# Substitutions in a nanobody against a SpoVT-AbrB domain-containing protein

The nanobody covers a surface of β-strands, adjoining loops and the edge of a helix on a SpoVT-AbrB domain-containing protein from Thermoproteaceae. All complexes are modeled, and the binding outcomes drawn from them are predictions, not measurements.

Target: MRRRGAVGFLVTELPYRVKVYSNFQVLIPASLVRALDIVNLRYVNITFRFNGVTETIEGARLLRTRHTDSRQFTIPKELREKYGIRPGDYIEIISIKPL

Starting nanobody: QVQLVESGGGLVQAGGSLRLSCAASGRILGIINMGWYRQAPGKQRELVAAITDEGSTGYGDFVKGRFTISRGNAKNTVYLQMNSLSVEDTAVYYCAAIALVPDEDDPSLIVQKHYWGQGTQVTVSS

Backbone model:
């Protein structure tokens, strides 16, 4: 199915598969942040899937920068060690909910 | 600090084919998507095709199955295969990307930025 819109706005729905970066950071694209109406939230509950296992980060802090509506969070040490999540891996974000 | 370089444009007869390529270079932590827009004289820039990091694609309505976007083996490279070209496809074709780069103020943070190439002319003659 072809999505209408400009390049860079294809991501508007969950689930969303996303790369884990070098400090275990995960970026939520600006288009998705706006589509989910979470621009003003600083803390959320994030449910994700990794290697068939579903987990929830309760009270994940959404970090922002001043030039974009994208948000980022860090995978907690407990979860990344428990499941062996490493930079370069992909996770699938299933839901992002207000506290 | 990020550059998009297009190639493959040129003059082609109606009914013919062209393959455009675009490579992104610079300090890139990731690419959310890459793709192509086009702009003909006197017209607004319009989406041609886009591909996400996961390989999902989208096309403008006018493409009607004639063009195919794909990812190259080289890092941060995309191709646009354009078949069954008509004079109405004559335009400047711009590569575009949403890339992830380090924040200028705090390099430990990641920012999403939009980048455009210089454009490559595609001219379809009758």
């Amino acid at each position: 199915m072809r999505r209408r819109g400009a390049v860079g706005f294809l991501v508007t729905e969950l689930p969303y598969r996303v790369k884990v970066y070098s400090n275990f950071q995960v970026l939520i694209p600006a288009s998705l942040v706006r589509a989910l109406d979470i621009v003003n939230l600083r803390y959320v509950n994030i449910t994700f899937r990794f290697n068939g296992v579903t987990e929830t980060i309760e009270g994940a802090r959404l970090l922002r920068t001043r030039h974009t509506d994208s948000r980022q969070f860090t995978i907690p040490k407990e979860l990344r060690e428990k499941y062996g999540i490493r930079p370069g891996d992909y996770i699938e974000i299933i839901s992002i909910k207000p506290l | 600090q990020v550059q998009l370089v297009e190639s493959g444009g040129g003059l082609v007869q109606a009914g013919g084919s062209l393959r455009l390529s675009c490579a992104a270079s610079g300090r890139i932590l990731g690419i959310i998507n890459m793709g192509w827009y086009r702009q003909a004289p006197g017209k607004q820039r319009e989406l041609v095709a886009a591909i996400t990091d996961e390989g999902s694609t989208g096309y403008g309505d006018f493409v009607k199955g004639r063009f195919t976007i794909s990812r190259g083996n080289a890092k941060n490279t995309v191709y646009l295969q354009m078949n069954s070209l008509s004079v109405e496809d004559t335009a400047v074709y711009y590569c575009a990307a949403i890339a992830l780069v380090p924040d200028e103020d705090d390099p430990s943070l990641i920012v999403q930025k939009h980048y455009w190439g210089q454009g490559t002319q595609v001219t379809v003659s009758s």

Numbering is sequential along each chain and follows no antibody scheme. Target residues are marked as such, and all others belong to the nanobody. Each mutant is made from, and compared with, the best design so far, called the reference.

## The binding loops around target Tyr21

In the Leu100Val mutant, predicted recognition of the target is greatly improved over the starting design. In CDR3, leucine rests against target Tyr21 and Leu27, whereas valine keeps only the tyrosine contact. Leu29 in CDR1 gains packing against that tyrosine and a backbone hydrogen bond to target Lys19, suggesting that the shorter side chain lets CDR1 settle closer. This mutant becomes the reference.

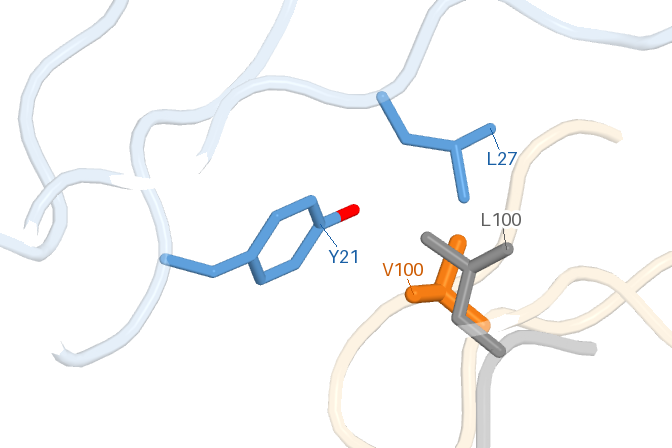
Leu100Val, with the old side chain in gray, the new one in orange, and target Tyr21 and Leu27 in blue. Only one of the repeated predictions is pictured each time, with dashes for its possible hydrogen bonds; the discussion ignores those that don't recur across predictions.

Per the model, Gly30Ala probably lowers affinity sharply. Glycine in CDR1 only grazes target Tyr21, and alanine packs against it, but hydrogen bonds from Leu29 to target Lys19 and from Asp53 to target Tyr90 disappear. The loop may need a backbone shape that glycine adopts most easily.

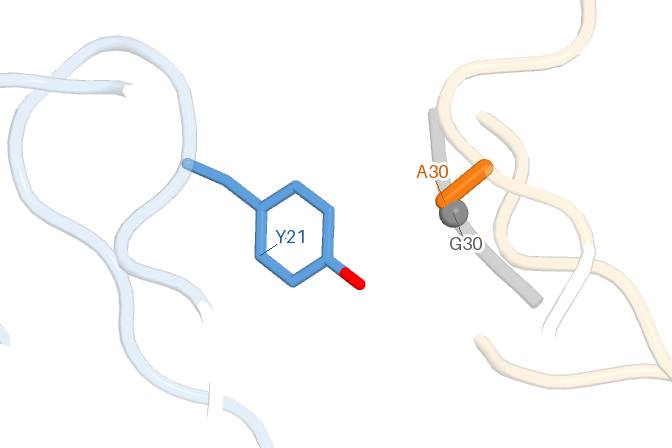
Gly30Ala beside target Tyr21.

The Gly30Asp+Asp103Asn mutant is predicted to bind far less tightly than the reference. Asp30 adds a salt bridge to target Lys19 and a hydrogen bond to target Tyr21, while position 103 in CDR3 nearly loses target Thr65. The nanobody shifts, and Leu29 releases target Lys19 and Tyr21. The new polar contacts apparently cannot compensate, although neither substitution can be blamed alone.

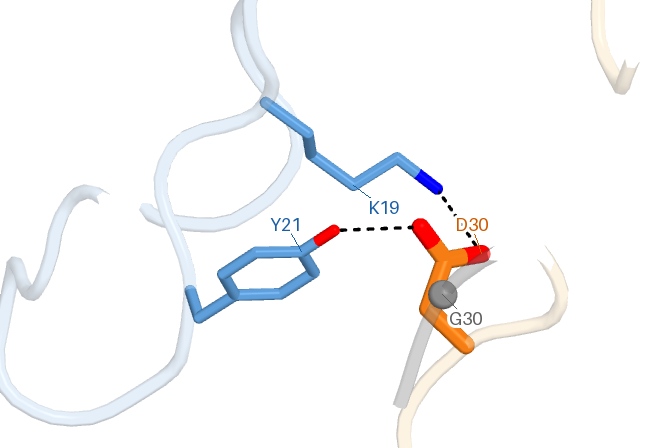
Gly30Asp with target Lys19 and Tyr21.

## The helix edge and the target's N-terminal segment

If Gln112Glu is introduced, binding is expected to improve. Both CDR3 side chains hydrogen-bond to the backbone of target Ala30, and glutamate adds packing against target Leu27. Target Ala30 lies at the start of a helix, where exposed backbone amides plausibly favor a negative charge. The substitution is carried forward.

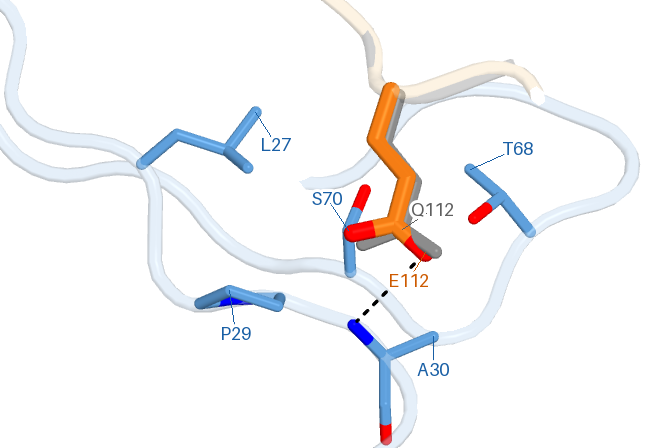
Gln112Glu among target Leu27, Pro29, Ala30 and Ser70.

In the Thr57Trp+Ala96Phe mutant, modeled recognition is much poorer than in the reference. Thr57 in CDR2 only brushes target Val7, whereas tryptophan lies against target Arg3 and forms a main-chain hydrogen bond with target Arg2. At the base of CDR3, position 96 trades target Phe9 for target Gly8. Phenylalanine may crowd the space available to the target's ring, but the two effects are not separated.

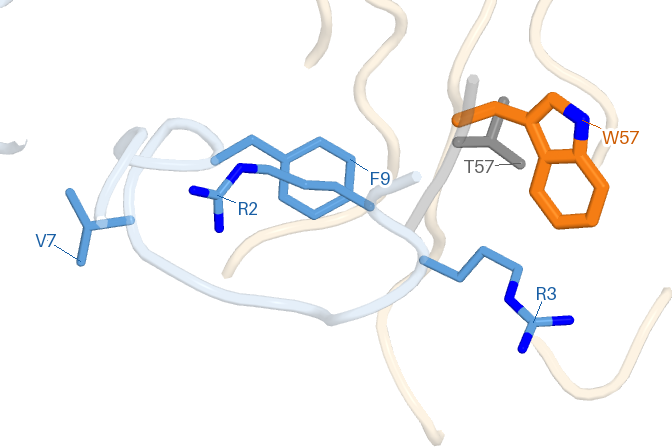
Thr57Trp with target Arg2, Arg3, Val7 and Phe9.

## The target's arginines and neighboring surfaces

Per the model, Glu54Phe probably leaves affinity unaltered. Either CDR2 side chain lies against target Arg17, which suggests that this contact does not require a negative charge. The reference keeps glutamate.

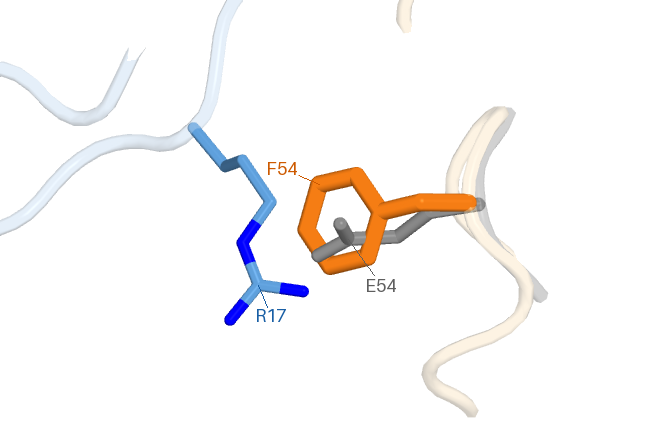
Glu54Phe beside target Arg17.

The Leu29Arg+Asp105Gln mutant is computed to bind much less tightly than the reference. Arginine gives up leucine's packing against target Tyr21 and finds no stable partner. In CDR3, the salt bridge from Asp105 to target Arg66 is reduced to a hydrogen bond, and the nanobody shifts position. Either the hydrophobic loss or the electrostatic one could be responsible.

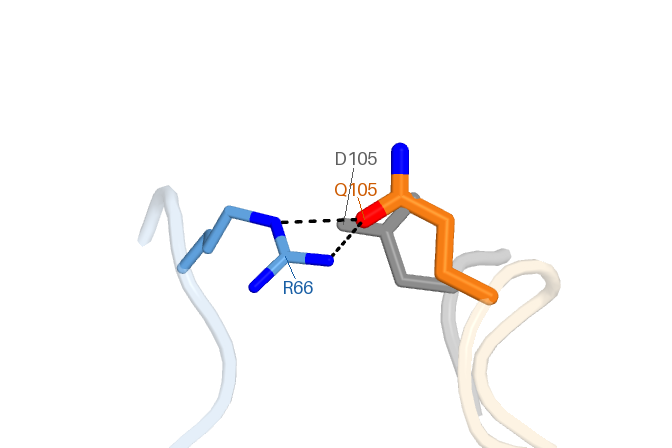
Asp105Gln beside target Arg66.

If Leu109Ile is introduced, the prediction is impaired binding. Leucine in CDR3 fits against target Thr65 and Gln72, whereas isoleucine merely skims target Gln25, and nearby Asp103 and Val111 also lose packing. Because the two residues are isomers, the likely cause is shape, with branching next to the backbone fitting poorly.

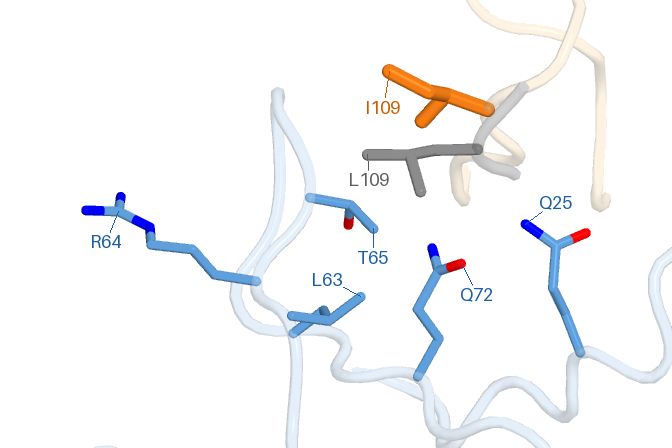
Leu109Ile among target Gln25, Leu63, Thr65 and Gln72.

In the Asp53Gly+Glu54Asp mutant, predicted recognition is about equal to that of the reference. Gly53 in CDR2 loses aspartate's packing against target Tyr90 but hydrogen-bonds to it through the backbone. Asp54 picks up that packing and adds a salt bridge to its existing partner, target Arg17. Gains and losses may cancel, and neither substitution is kept.

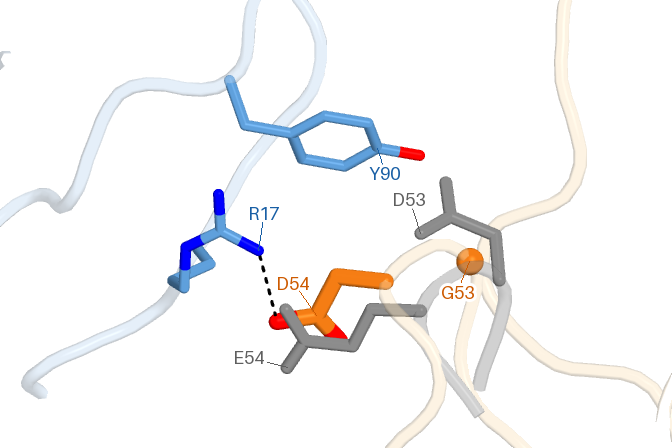
Asp53Gly+Glu54Asp with target Arg17 and Tyr90.

Per the model, Gly58Asn+Val111Thr probably boosts affinity. Gly58 in CDR2 scarcely reaches the target's N-terminal segment, whereas asparagine packs against target Ala6 and Gly8. In CDR3, valine's contact with target Thr68 gives way to packing and a hydrogen bond with target Thr65, consistent with threonine supplying a hydroxyl at similar size. Either change may account for the gain, and both enter the reference.

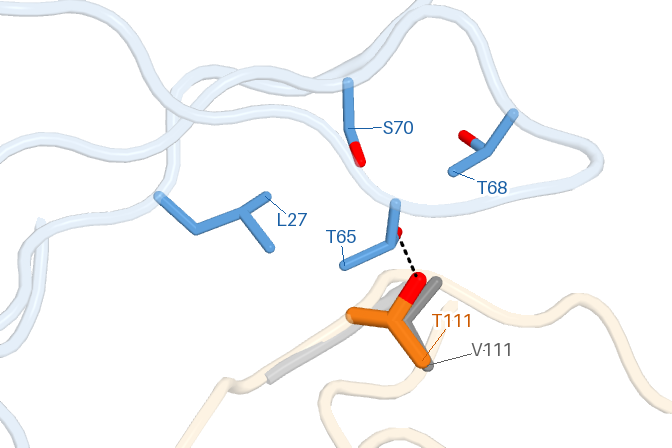
Val111Thr among target Leu27, Thr65, Thr68 and Ser70.

## The target's strands and their margins

The Gly30Val+Asp53Ser mutant is predicted to bind far less tightly than the reference. Valine, like glycine, makes only marginal contact with target Tyr21, while serine loses aspartate's hydrogen bond and packing with target Tyr90. The bond from Leu29 to target Lys19 again disappears, so disturbances in both CDR1 and CDR2 may contribute.

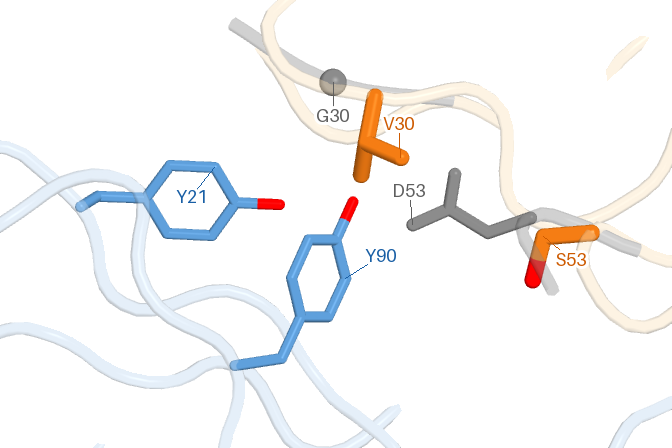
Gly30Val+Asp53Ser with target Tyr21 and Tyr90.

If Glu112Asn is introduced, binding is expected to weaken. Asparagine retains the hydrogen bond to target Ala30 but exchanges target Ser70 for target Pro29, and Leu29, Ser108 and Thr111 lose hydrogen bonds to the target. As glutamine also fares worse than glutamate, the negative charge probably matters, perhaps together with reach.

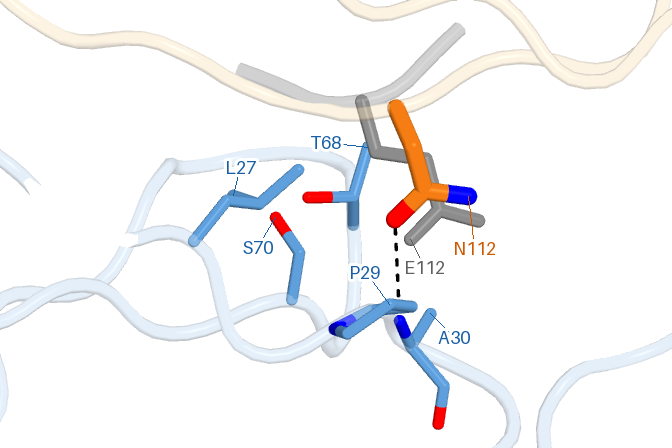
Glu112Asn among target Leu27, Pro29, Ala30 and Ser70.

In the Leu109Tyr+Ile110Leu mutant, computed recognition is poorer than in the reference. Leu110 preserves isoleucine's contacts with target Tyr21, Gln25, Leu27 and Gln72. Tyr109, however, leaves target Thr65 and Gln72 for target Leu63, and Thr111 loses its packing against target Thr65. Position 109 is the likelier cause, although this pair does not isolate it.

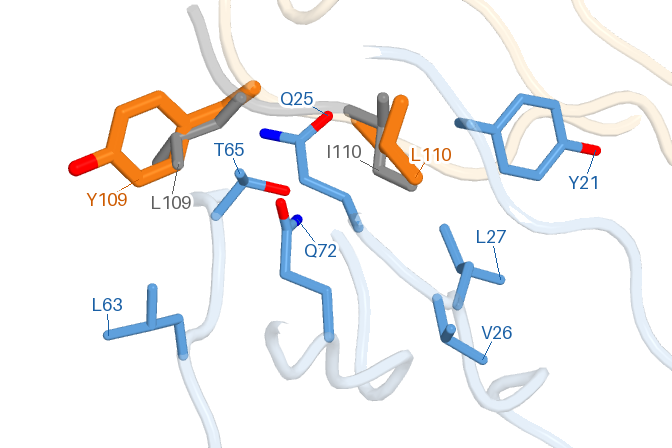
Leu109Tyr+Ile110Leu with target Tyr21, Gln25, Leu27, Leu63, Thr65 and Gln72.

Per the model, Asp103Leu probably lowers affinity. Both side chains touch target Thr65, so the local contact does not explain the result. The effect may be indirect, since the nanobody shifts, separating Leu109 from target Thr65 and Gln72, and Ala96 from target Phe9.

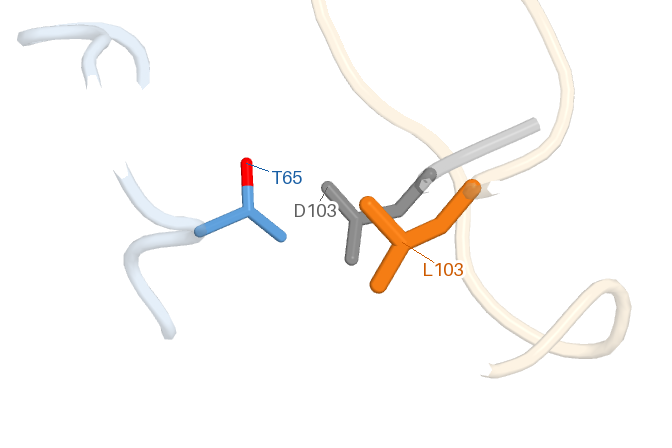
Asp103Leu beside target Thr65.

The Val100Tyr mutant is predicted to bind much less tightly than the reference. Tyrosine keeps target Tyr21 and also reaches target Leu27, but backbone hydrogen bonds from Leu29 to target Lys19 and from Ser108 to target Asn23 are lost. As with leucine, extra bulk here seems to keep neighboring segments from seating.

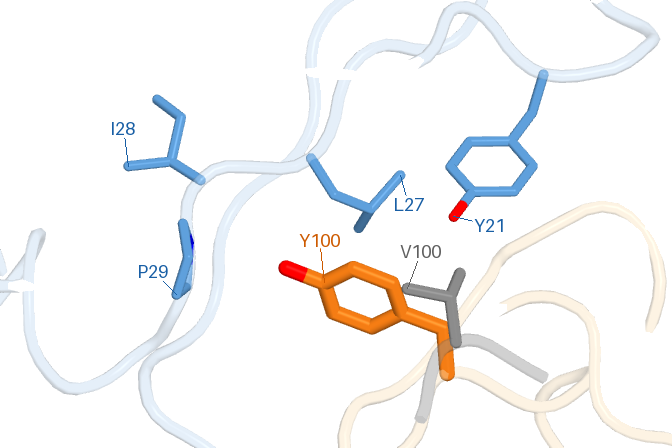
Val100Tyr with target Tyr21, Leu27, Ile28 and Pro29.

If Gly30Met is introduced, the modeled result is impaired binding. Methionine replaces glycine's light touch on target Tyr21 with glancing contacts to target Tyr16, Lys19 and Tyr90, which do not explain the decline. The penalty is smaller than for alanine, pointing to the loss of glycine's flexibility more than to side-chain size.

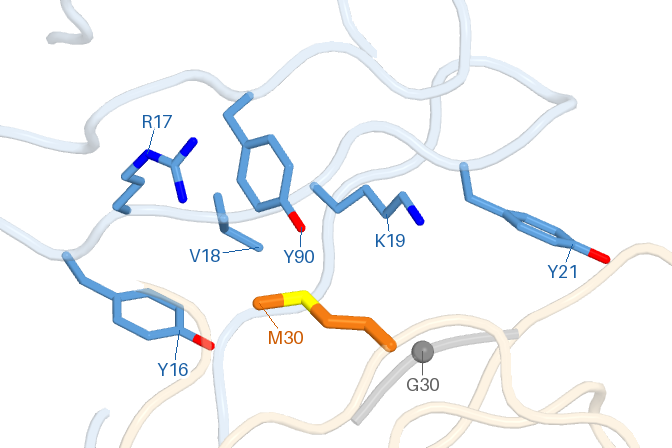
Gly30Met among target Tyr16, Lys19, Tyr21 and Tyr90.

In the Glu112Phe mutant, predicted recognition is far poorer than in the reference. The complex cannot be modeled reliably, so no new contacts can be assigned. A phenyl ring has neither the charge nor the hydrogen-bonding ability that glutamate offers target Ala30, which may explain the loss.

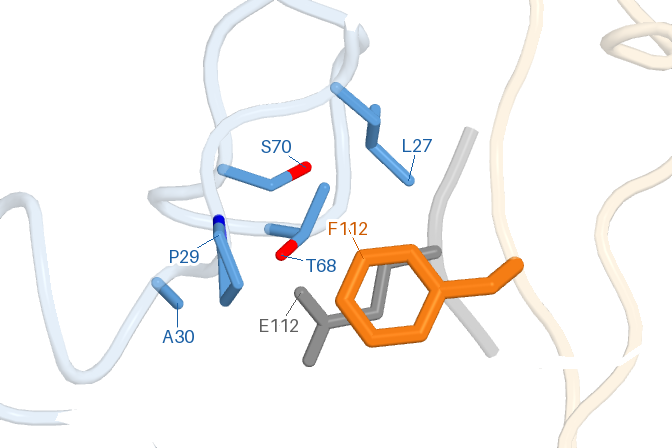
Glu112Phe with target Leu27, Pro29, Ala30 and Ser70.

## The interface as a whole

The best design is Gly58Asn+Leu100Val+Val111Thr+Gln112Glu. It is predicted to bind far better than the starting nanobody, and its interface is modeled with confidence.

Final nanobody: QVQLVESGGGLVQAGGSLRLSCAASGRILGIINMGWYRQAPGKQRELVAAITDEGSTNYGDFVKGRFTISRGNAKNTVYLQMNSLSVEDTAVYYCAAIAVVPDEDDPSLITEKHYWGQGTQVTVSS

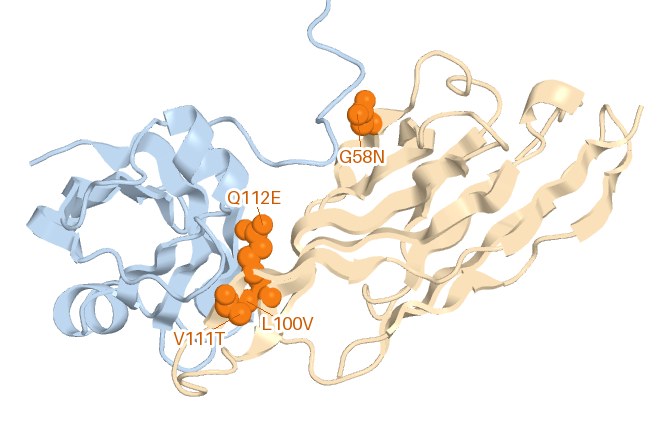
The final complex, with the target in pale blue, the nanobody in pale orange and the side chains that differ from the start as orange spheres.

The predictions favor an interface carried largely by CDR3. Compact Val100 meets target Tyr21, Leu109 fits against target Thr65 and Gln72, and aliphatic Ile110 lies across the target's strands. Glutamate is preferred at 112, beside the backbone of target Ala30. Aspartate is favored over leucine at 103, and Asp105 pairs with target Arg66, although its contribution is not isolated. Polar Asn58 and Thr111 are favored as a pair.

In CDR1, the predictions favor glycine at 30, next to a Leu29 that packs against target Tyr21 and hydrogen-bonds to target Lys19. Asn33, Tyr37, Ala50, Ala96 and Ile98 surround target Phe9, a site probably best left uncrowded. Position 54 is tolerant, and position 53 appears changeable if contact with target Tyr90 survives.

The changes to avoid are a side chain at 30, bulk at 100, an altered shape at 109 and a neutral or aromatic residue at 112. An added local contact is a poor guide to predicted affinity when hydrogen bonds and packing are lost elsewhere in the loops.